Q: How can a small protein grip a helical surface where greasy isoleucines lie among acidic and basic side chains? The target is the flagellar protein FliT from Bacillaceae, and the starting design is a 76-residue minibinder.

Target: MVIRTFHDLTVELLAVLENHTITERDDKIERITKLIDQRDGLLSRIKPPFTAEEQQLGRAALLLNQKVDHLLKLQKQEIKRDIQEINKKKRSSNKYTNPYESLSVDGVFYDKRN

Starting binder: QTFFEALEQASDEEFEEVFIRFAERGEFYPELKDPEDQEEFRQLLENFKNAPPSEKAEYRRVIRRFIRFFGKRALQ

The two are predicted to dock like this:
Amino acid sequence: MVIRTFHDLTVELLAVLENHTITERDDKIERITKLIDQRDGLLSRIKPPFTAEEQQLGRAALLLNQKVDHLLKLQKQEIKRDIQEINKKKRSSNKYTNPYESLSVDGVFYDKRN
Amino acid sequence: QTFFEALEQASDEEFEEVFIRFAERGEFYPELKDPEDQEEFRQLLENFKNAPPSEKAEYRRVIRRFIRFFGKRALQ
């Protein structure tokens, strides 16, 4: 039953996303993307009408997928952080061009007049 | 063949050749829909192009990680 396979792949995907013992980041990402590809390959075969069993499995899979989506967003943020960190390594001296530049950028100071 | 597919399949030796091929065509990131992601990726590719040979391997690893994940955004 295709919906059972979709549900079971969603369970496995969630387990991989939650597994903090996968220390090799590229291996974890490969596992995630493979499971996503397998699950996406089933979507065209999941069509109404659904039996009662299929409805129960579909609802369970959709609930699990809410957590999967949240964890995928966190994974996406991690990968974006990699980019930001390596981009920052390029010429940290770019931020130190003129010691007075930050003071003269605008007339808006953080003024603590008491 | 998209830019992301070409980079994913490229060897370390082919990696810069793929950049030249796609940059000449003017197609950079059809797979990325978020303009912020496009700009961050553009900066990453530019820094890779200008990086000394000793740093290229780290850039290739970060680029491959990004395209593998973001190129699979058929998650919808």
């Amino acid at each position: 039953m295709v919906i059972r396979t979709f549900h079971d792949l969603t369970v496995e995907l969630l387990a991989v996303l939650e597994n903090h013992t996968i220390t090799e980041r590229d291996d974890k990402i490969e596992r995630i993307t493979k499971l996503i590809d397998q699950r996406d390959g089933l979507l065209s075969r999941i069509k109404p009408p659904f039996t009662a069993e299929e409805q129960q499995l579909g609802r369970a899979a959709l609930l699990l997928n809410q957590k999967v989506d949240h964890l995928l967003k966190l994974q996406k943020q991690e990968i974006k952080r990699d980019i930001q960190e390596i981009n920052k390594k390029k010429r940290s001296s770019n931020k130190y061009t003129n010691p007075y530049e930050s003071l003269s950028v605008d007339g808006v100071f953080y003024d603590k007049r008491n | 063949q998209t830019f992301f597919e070409a980079l994913e399949q490229a060897s370390d030796e082919e990696f810069e050749e793929v950049f030249i091929r796609f940059a000449e065509r003017g197609e950079f990131y059809p797979e990325l829909k978020d303009p912020e992601d496009q700009e961050e990726f553009r900066q990453l590719l530019e820094n890779f192009k200008n990086a000394p040979p000793s740093e290229k391997a780290e850039y290739r690893r970060v680029i491959r990680r990004f395209i593998r994940f973001f190129g699979k955004r058929a998650l919808q």

A: It has to cover the hydrocarbon while accommodating the charges. All structures and binding outcomes here are computed, not measured. Initially, binder helices 3 and 4 cover the target's I29, I79, I83 and I86, with salt bridges alongside. Each mutant is built on, and compared with, the best design so far, the incumbent.

Q: What does D37→L + A74→S do to the binder?

A: Predicted binding is stronger, and this mutant becomes the incumbent. In helix 3, L37 trades a salt bridge with the target's K80 for packing against it, plausibly using lysine's hydrocarbon stem. In a loop, S74 adds a hydrogen bond to target D40, which alanine only grazes. Either replacement could be responsible.

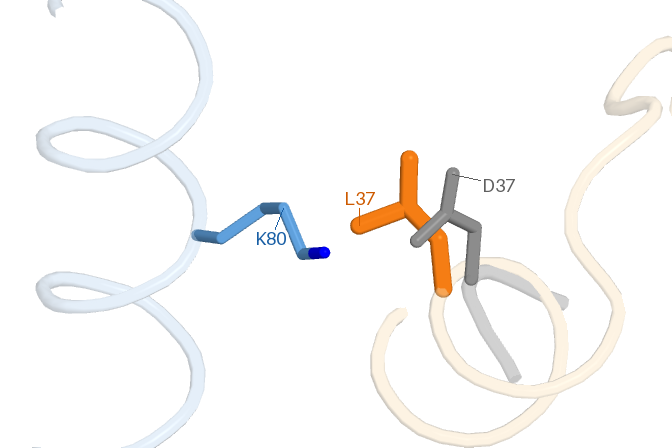
D37→L beside target K80, with the old side chain gray, the new one orange and target residues blue. These views use one predicted model apiece and draw its polar contacts as dashes; a bond that most other predictions lack is treated as absent in the text.

Q: What about P30→L + R65→M?

A: It scores below the incumbent. In helix 4, methionine keeps R65's packing against target R25, I29 and I79 but loses its salt bridges to D26 and D82. Those probably outweigh any repulsion from R25, although the change at loop position 30, outside the interface, may also matter.

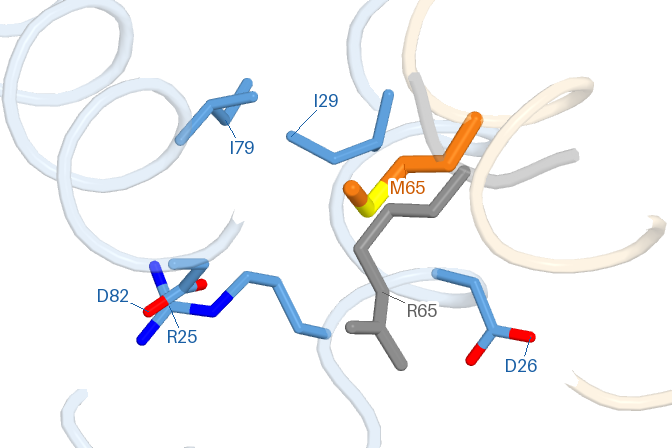
R65→M with target R25, D26, I29, I79 and D82.

Q: And L44→E + R65→S?

A: The modelled interface deteriorates sharply, leaving no reliable pose. Binder L44 normally rests on target I83, an unlikely partner for a carboxylate, and serine has neither arginine's reach nor its charge. Both could hurt.

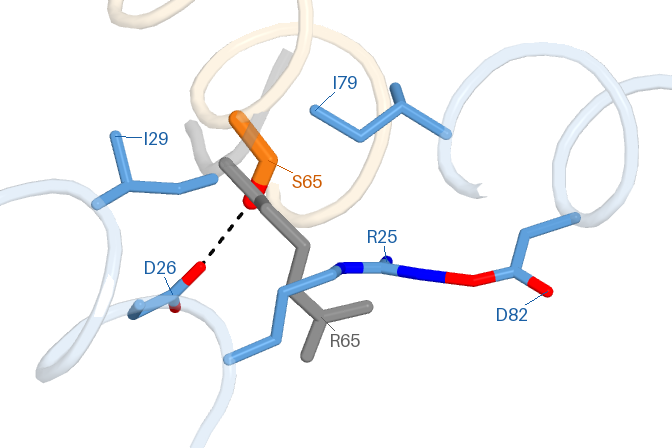
R65→S with target R25, D26, I29, I79 and D82.

Q: How does F69→M + F70→W fare in helix 4?

A: It is expected to enhance affinity, so both replacements join the incumbent. M69 keeps target I29, K76 and I79 while releasing L72 and Q75, and W70 lies against K76 and I79 as phenylalanine does. Flexible methionine beside a broader ring may fit better, but the contacts alone do not explain the gain.

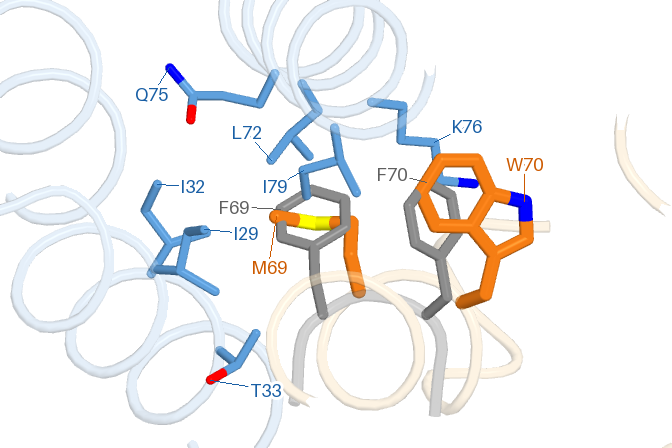
F69→M + F70→W amid target residues including I29, L72, Q75, K76 and I79.

Q: What happens with R65→I + K72→E?

A: Predicted binding is much weaker. I65 still touches target D26, I29 and I79 but cannot form salt bridges. The binder's K72 pairs with target D37, whereas glutamate there finds no lasting partner and may be repelled. The binder shifts, and its V62 leaves target D82 and I83.

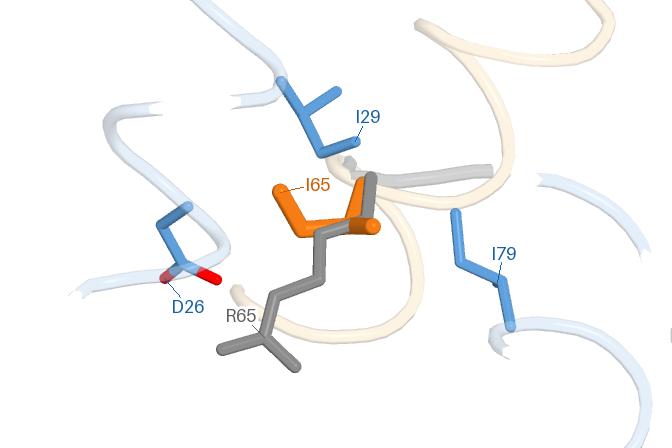
R65→I with target D26, I29 and I79.

Q: What of F15→L + F22→Y, in helix 2?

A: This mutant scores below the incumbent. Neither position holds a lasting contact with the target before or after, so the interface offers no explanation. An effect on the binder's own fold is possible.

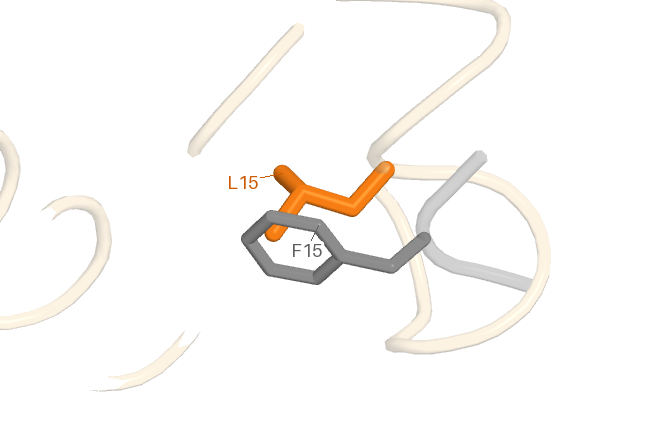
F15→L, with no target residue near enough to draw.

Q: And Y59→E + R65→Y?

A: A large reduction in affinity is expected. E59 gains a salt bridge to target K90 but gives up tyrosine's packing on I86. Y65 loses both of arginine's salt bridges and its contact with target I79, and the pose moves. The new charge pair apparently cannot compensate.

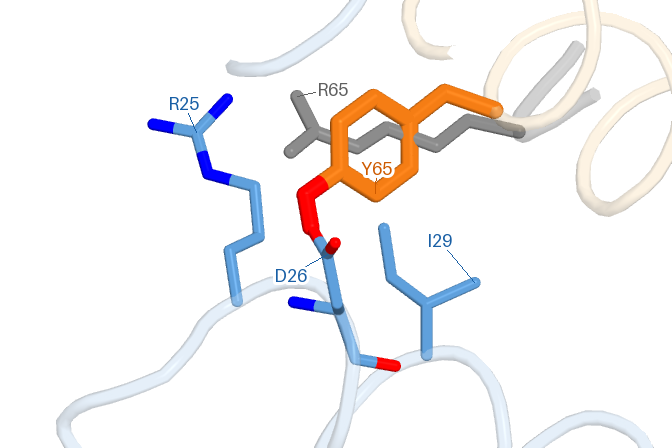
R65→Y with target R25, D26 and I29.

Q: What does I20→E + F28→I do?

A: The modelled interface deteriorates. Both positions, in helix 2 and a loop, stay clear of the target, yet binder E36 loses its salt bridge to target K80 and binder F66 leaves target I79. New salt bridges form elsewhere, so the cause is unclear and presumably indirect.

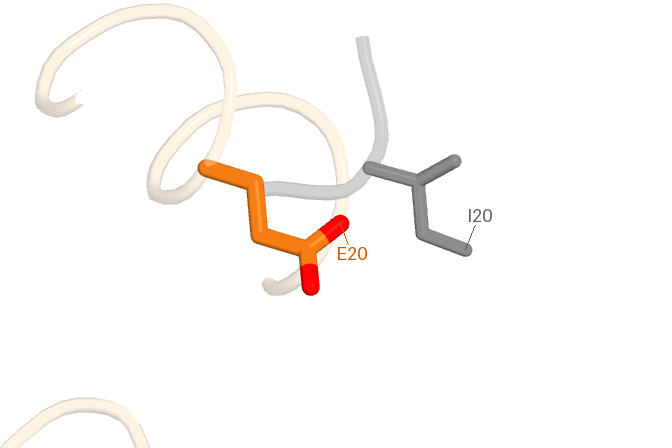
I20→E, with no target residue within drawing range.

Q: How about P30→R + E40→D?

A: Predicted binding is weaker. In helix 3, the binder's E40 packs against target Q84 and hydrogen-bonds to N87. The shorter aspartate keeps the backbone bond to N87 but turns its side-chain bond to Q84. R30 makes no lasting contact, while binder R65 and W70 both lose target I79, which may be the cost.

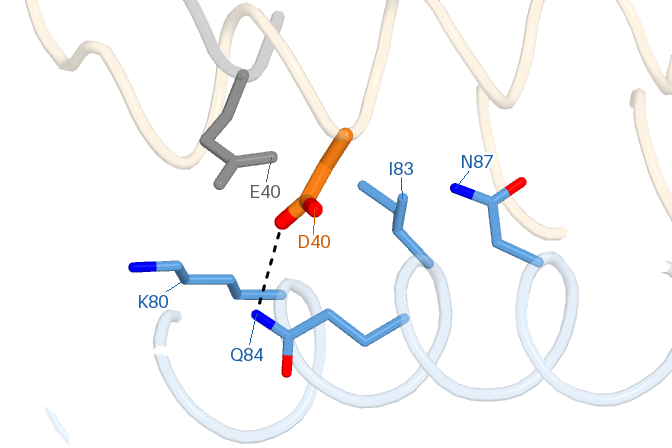
E40→D with target K80, I83, Q84 and N87.

Q: And E40→D + I67→A?

A: It scores about level with the incumbent, which stays. Binder D40 again bonds to target Q84 and N87, and position 67 has no steady partner on the target either way. Aspartate therefore looks tolerable, casting some suspicion on P30→R in the previous mutant.

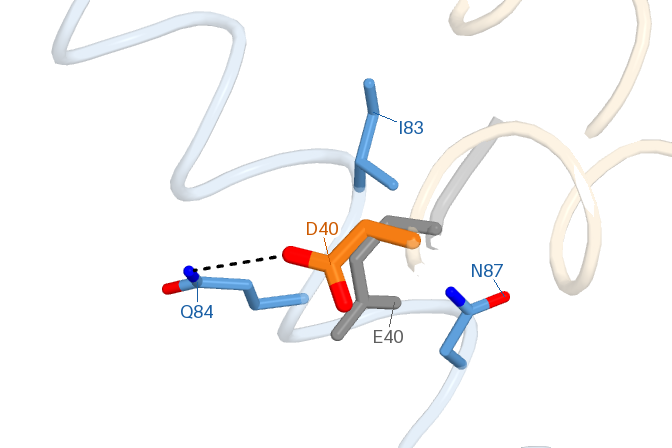
E40→D with target I83, Q84 and N87.

Q: What comes of E40→M + Y59→K?

A: Predicted binding is far weaker, and no dependable pose emerges. Methionine cannot reproduce glutamate's side-chain hydrogen bond to target N87. Lysine replaces the ring covering target I86 and may bring positive charge near K90. Their effects cannot be separated.

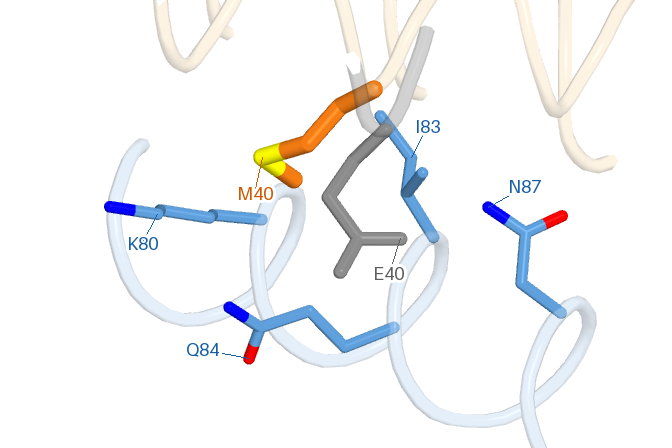
E40→M laid onto the incumbent's pose, with target K80, I83, Q84 and N87.

Q: What about A23→E + W70→H?

A: Expected affinity is essentially unchanged, and the incumbent remains. Position 23 stays off the target, while H70 loses tryptophan's packing on target K76 and I79. New contacts, such as binder M69 against target I32, may compensate. A large ring at 70 does not seem indispensable.

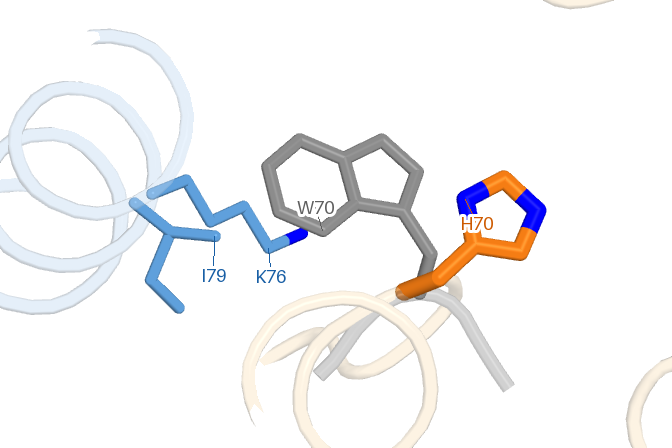
W70→H with target K76 and I79.

Q: And E40→N + R68→F?

A: This pair is expected to reduce affinity. N40 retains only the backbone bond to target N87. In helix 4, F68 keeps target I29 and adds E30, though a neutral ring may suit that acid poorly. Binder D34 and E36 also lose their salt bridges to target K80, another possible cause.

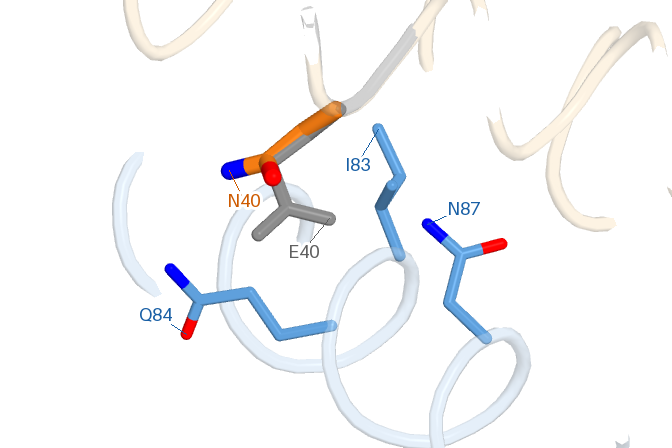
E40→N with target I83, Q84 and N87.

Q: How does E40→M + V62→Y compare?

A: It scores below the incumbent. M40 packs against target K80 and I83 but lacks the side-chain bond to N87, while Y62 adds target I86 to valine's D82 and I83. The binder repositions, bringing helix 2 against target Y100, L103 and V105 and pulling binder D34 and L37 off K80. The extra bulk may displace a better arrangement.

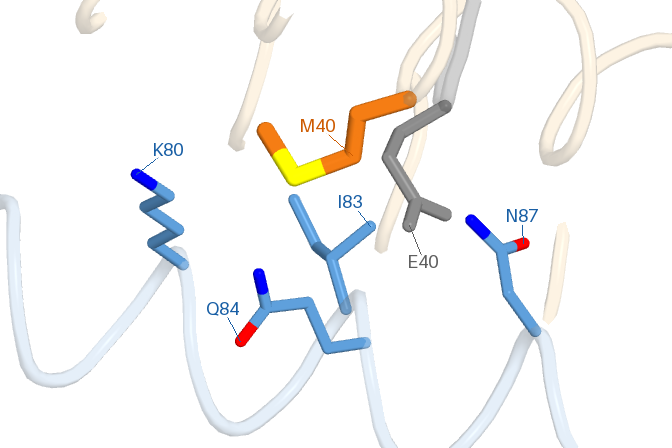
E40→M with target K80, I83, Q84 and N87.

Q: What does F41→L + M69→Q give?

A: The modelled interface deteriorates greatly. Position 41 only brushes target I83 with either side chain. Q69 keeps target I79 but loses I29 and K76, and binder R65 and W70 slip off I79. A polar amide probably suits this greasy patch badly, though F41 may also support the binder's fold.

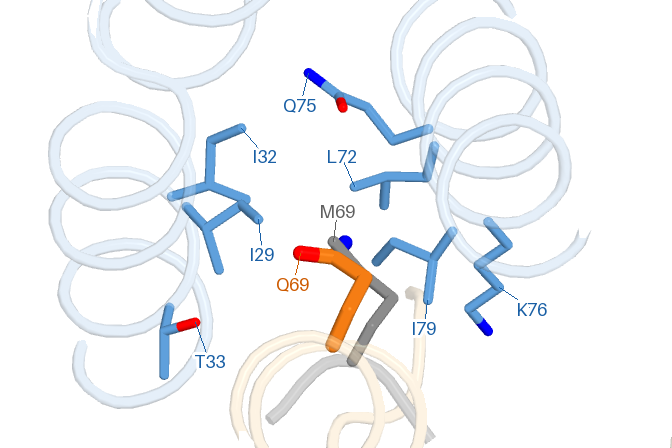
M69→Q amid target residues including I29, K76 and I79.

Q: And E36→Y + F41→Q, in helix 3?

A: Predicted binding is weaker. Y36 forfeits the salt bridge to target K80 and merely skims Q84, while Q41 loses phenylalanine's faint contact with I83. Binder L75 also leaves target I36. The lost charge pair or disturbed internal packing could be responsible.

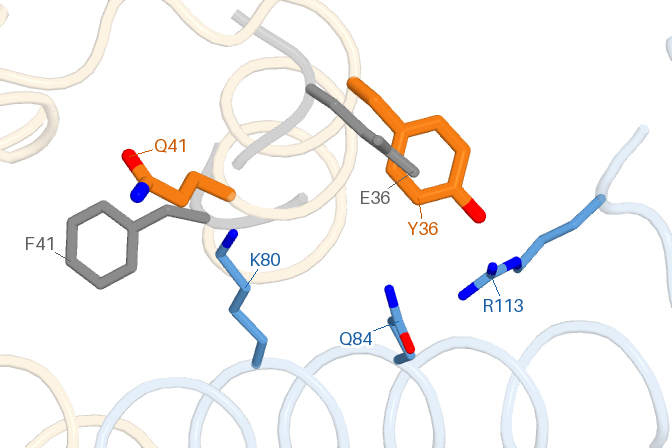
E36→Y + F41→Q with target K80, Q84 and R113.

Q: Which design comes out best overall?

A: The incumbent carrying D37→L + A74→S + F69→M + F70→W. It scores above the starting binder, and its interface is predicted with confidence.

Final binder: QTFFEALEQASDEEFEEVFIRFAERGEFYPELKDPELQEEFRQLLENFKNAPPSEKAEYRRVIRRFIRMWGKRSLQ

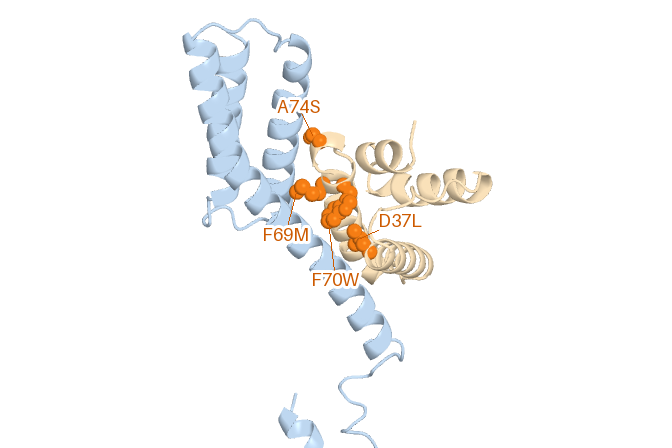
The final complex, with the target pale blue, the binder pale orange and the side chains changed from the start as orange spheres.

Q: What does this target want from a binder?

A: The predictions favor a hydrophobic middle with matched charges around it. Binder L44, Y59, V62, F66, M69 and W70 cover the target's I29, I79, I83 and I86, although histidine seems tolerable at 70. Arginine at 65 reaches both target D26 and D82, and every mutant lacking it scores lower. Binder K72 pairs with target D37, and binder S74 bonds to target D40. Target K80 is met by binder acids at 34 and 36 and leucine at 37, while an acid at binder position 40 suits target Q84 and N87.

Since the replacements come in pairs, each preference is an inference. With that caveat, the predictions argue against charged or polar side chains at binder positions 44, 59 and 69, extra bulk at 62, and charge reversal at 72. They also discourage treating F15, I20, F22, F28, P30 or F41 as free to change simply because they have little or no contact with the target.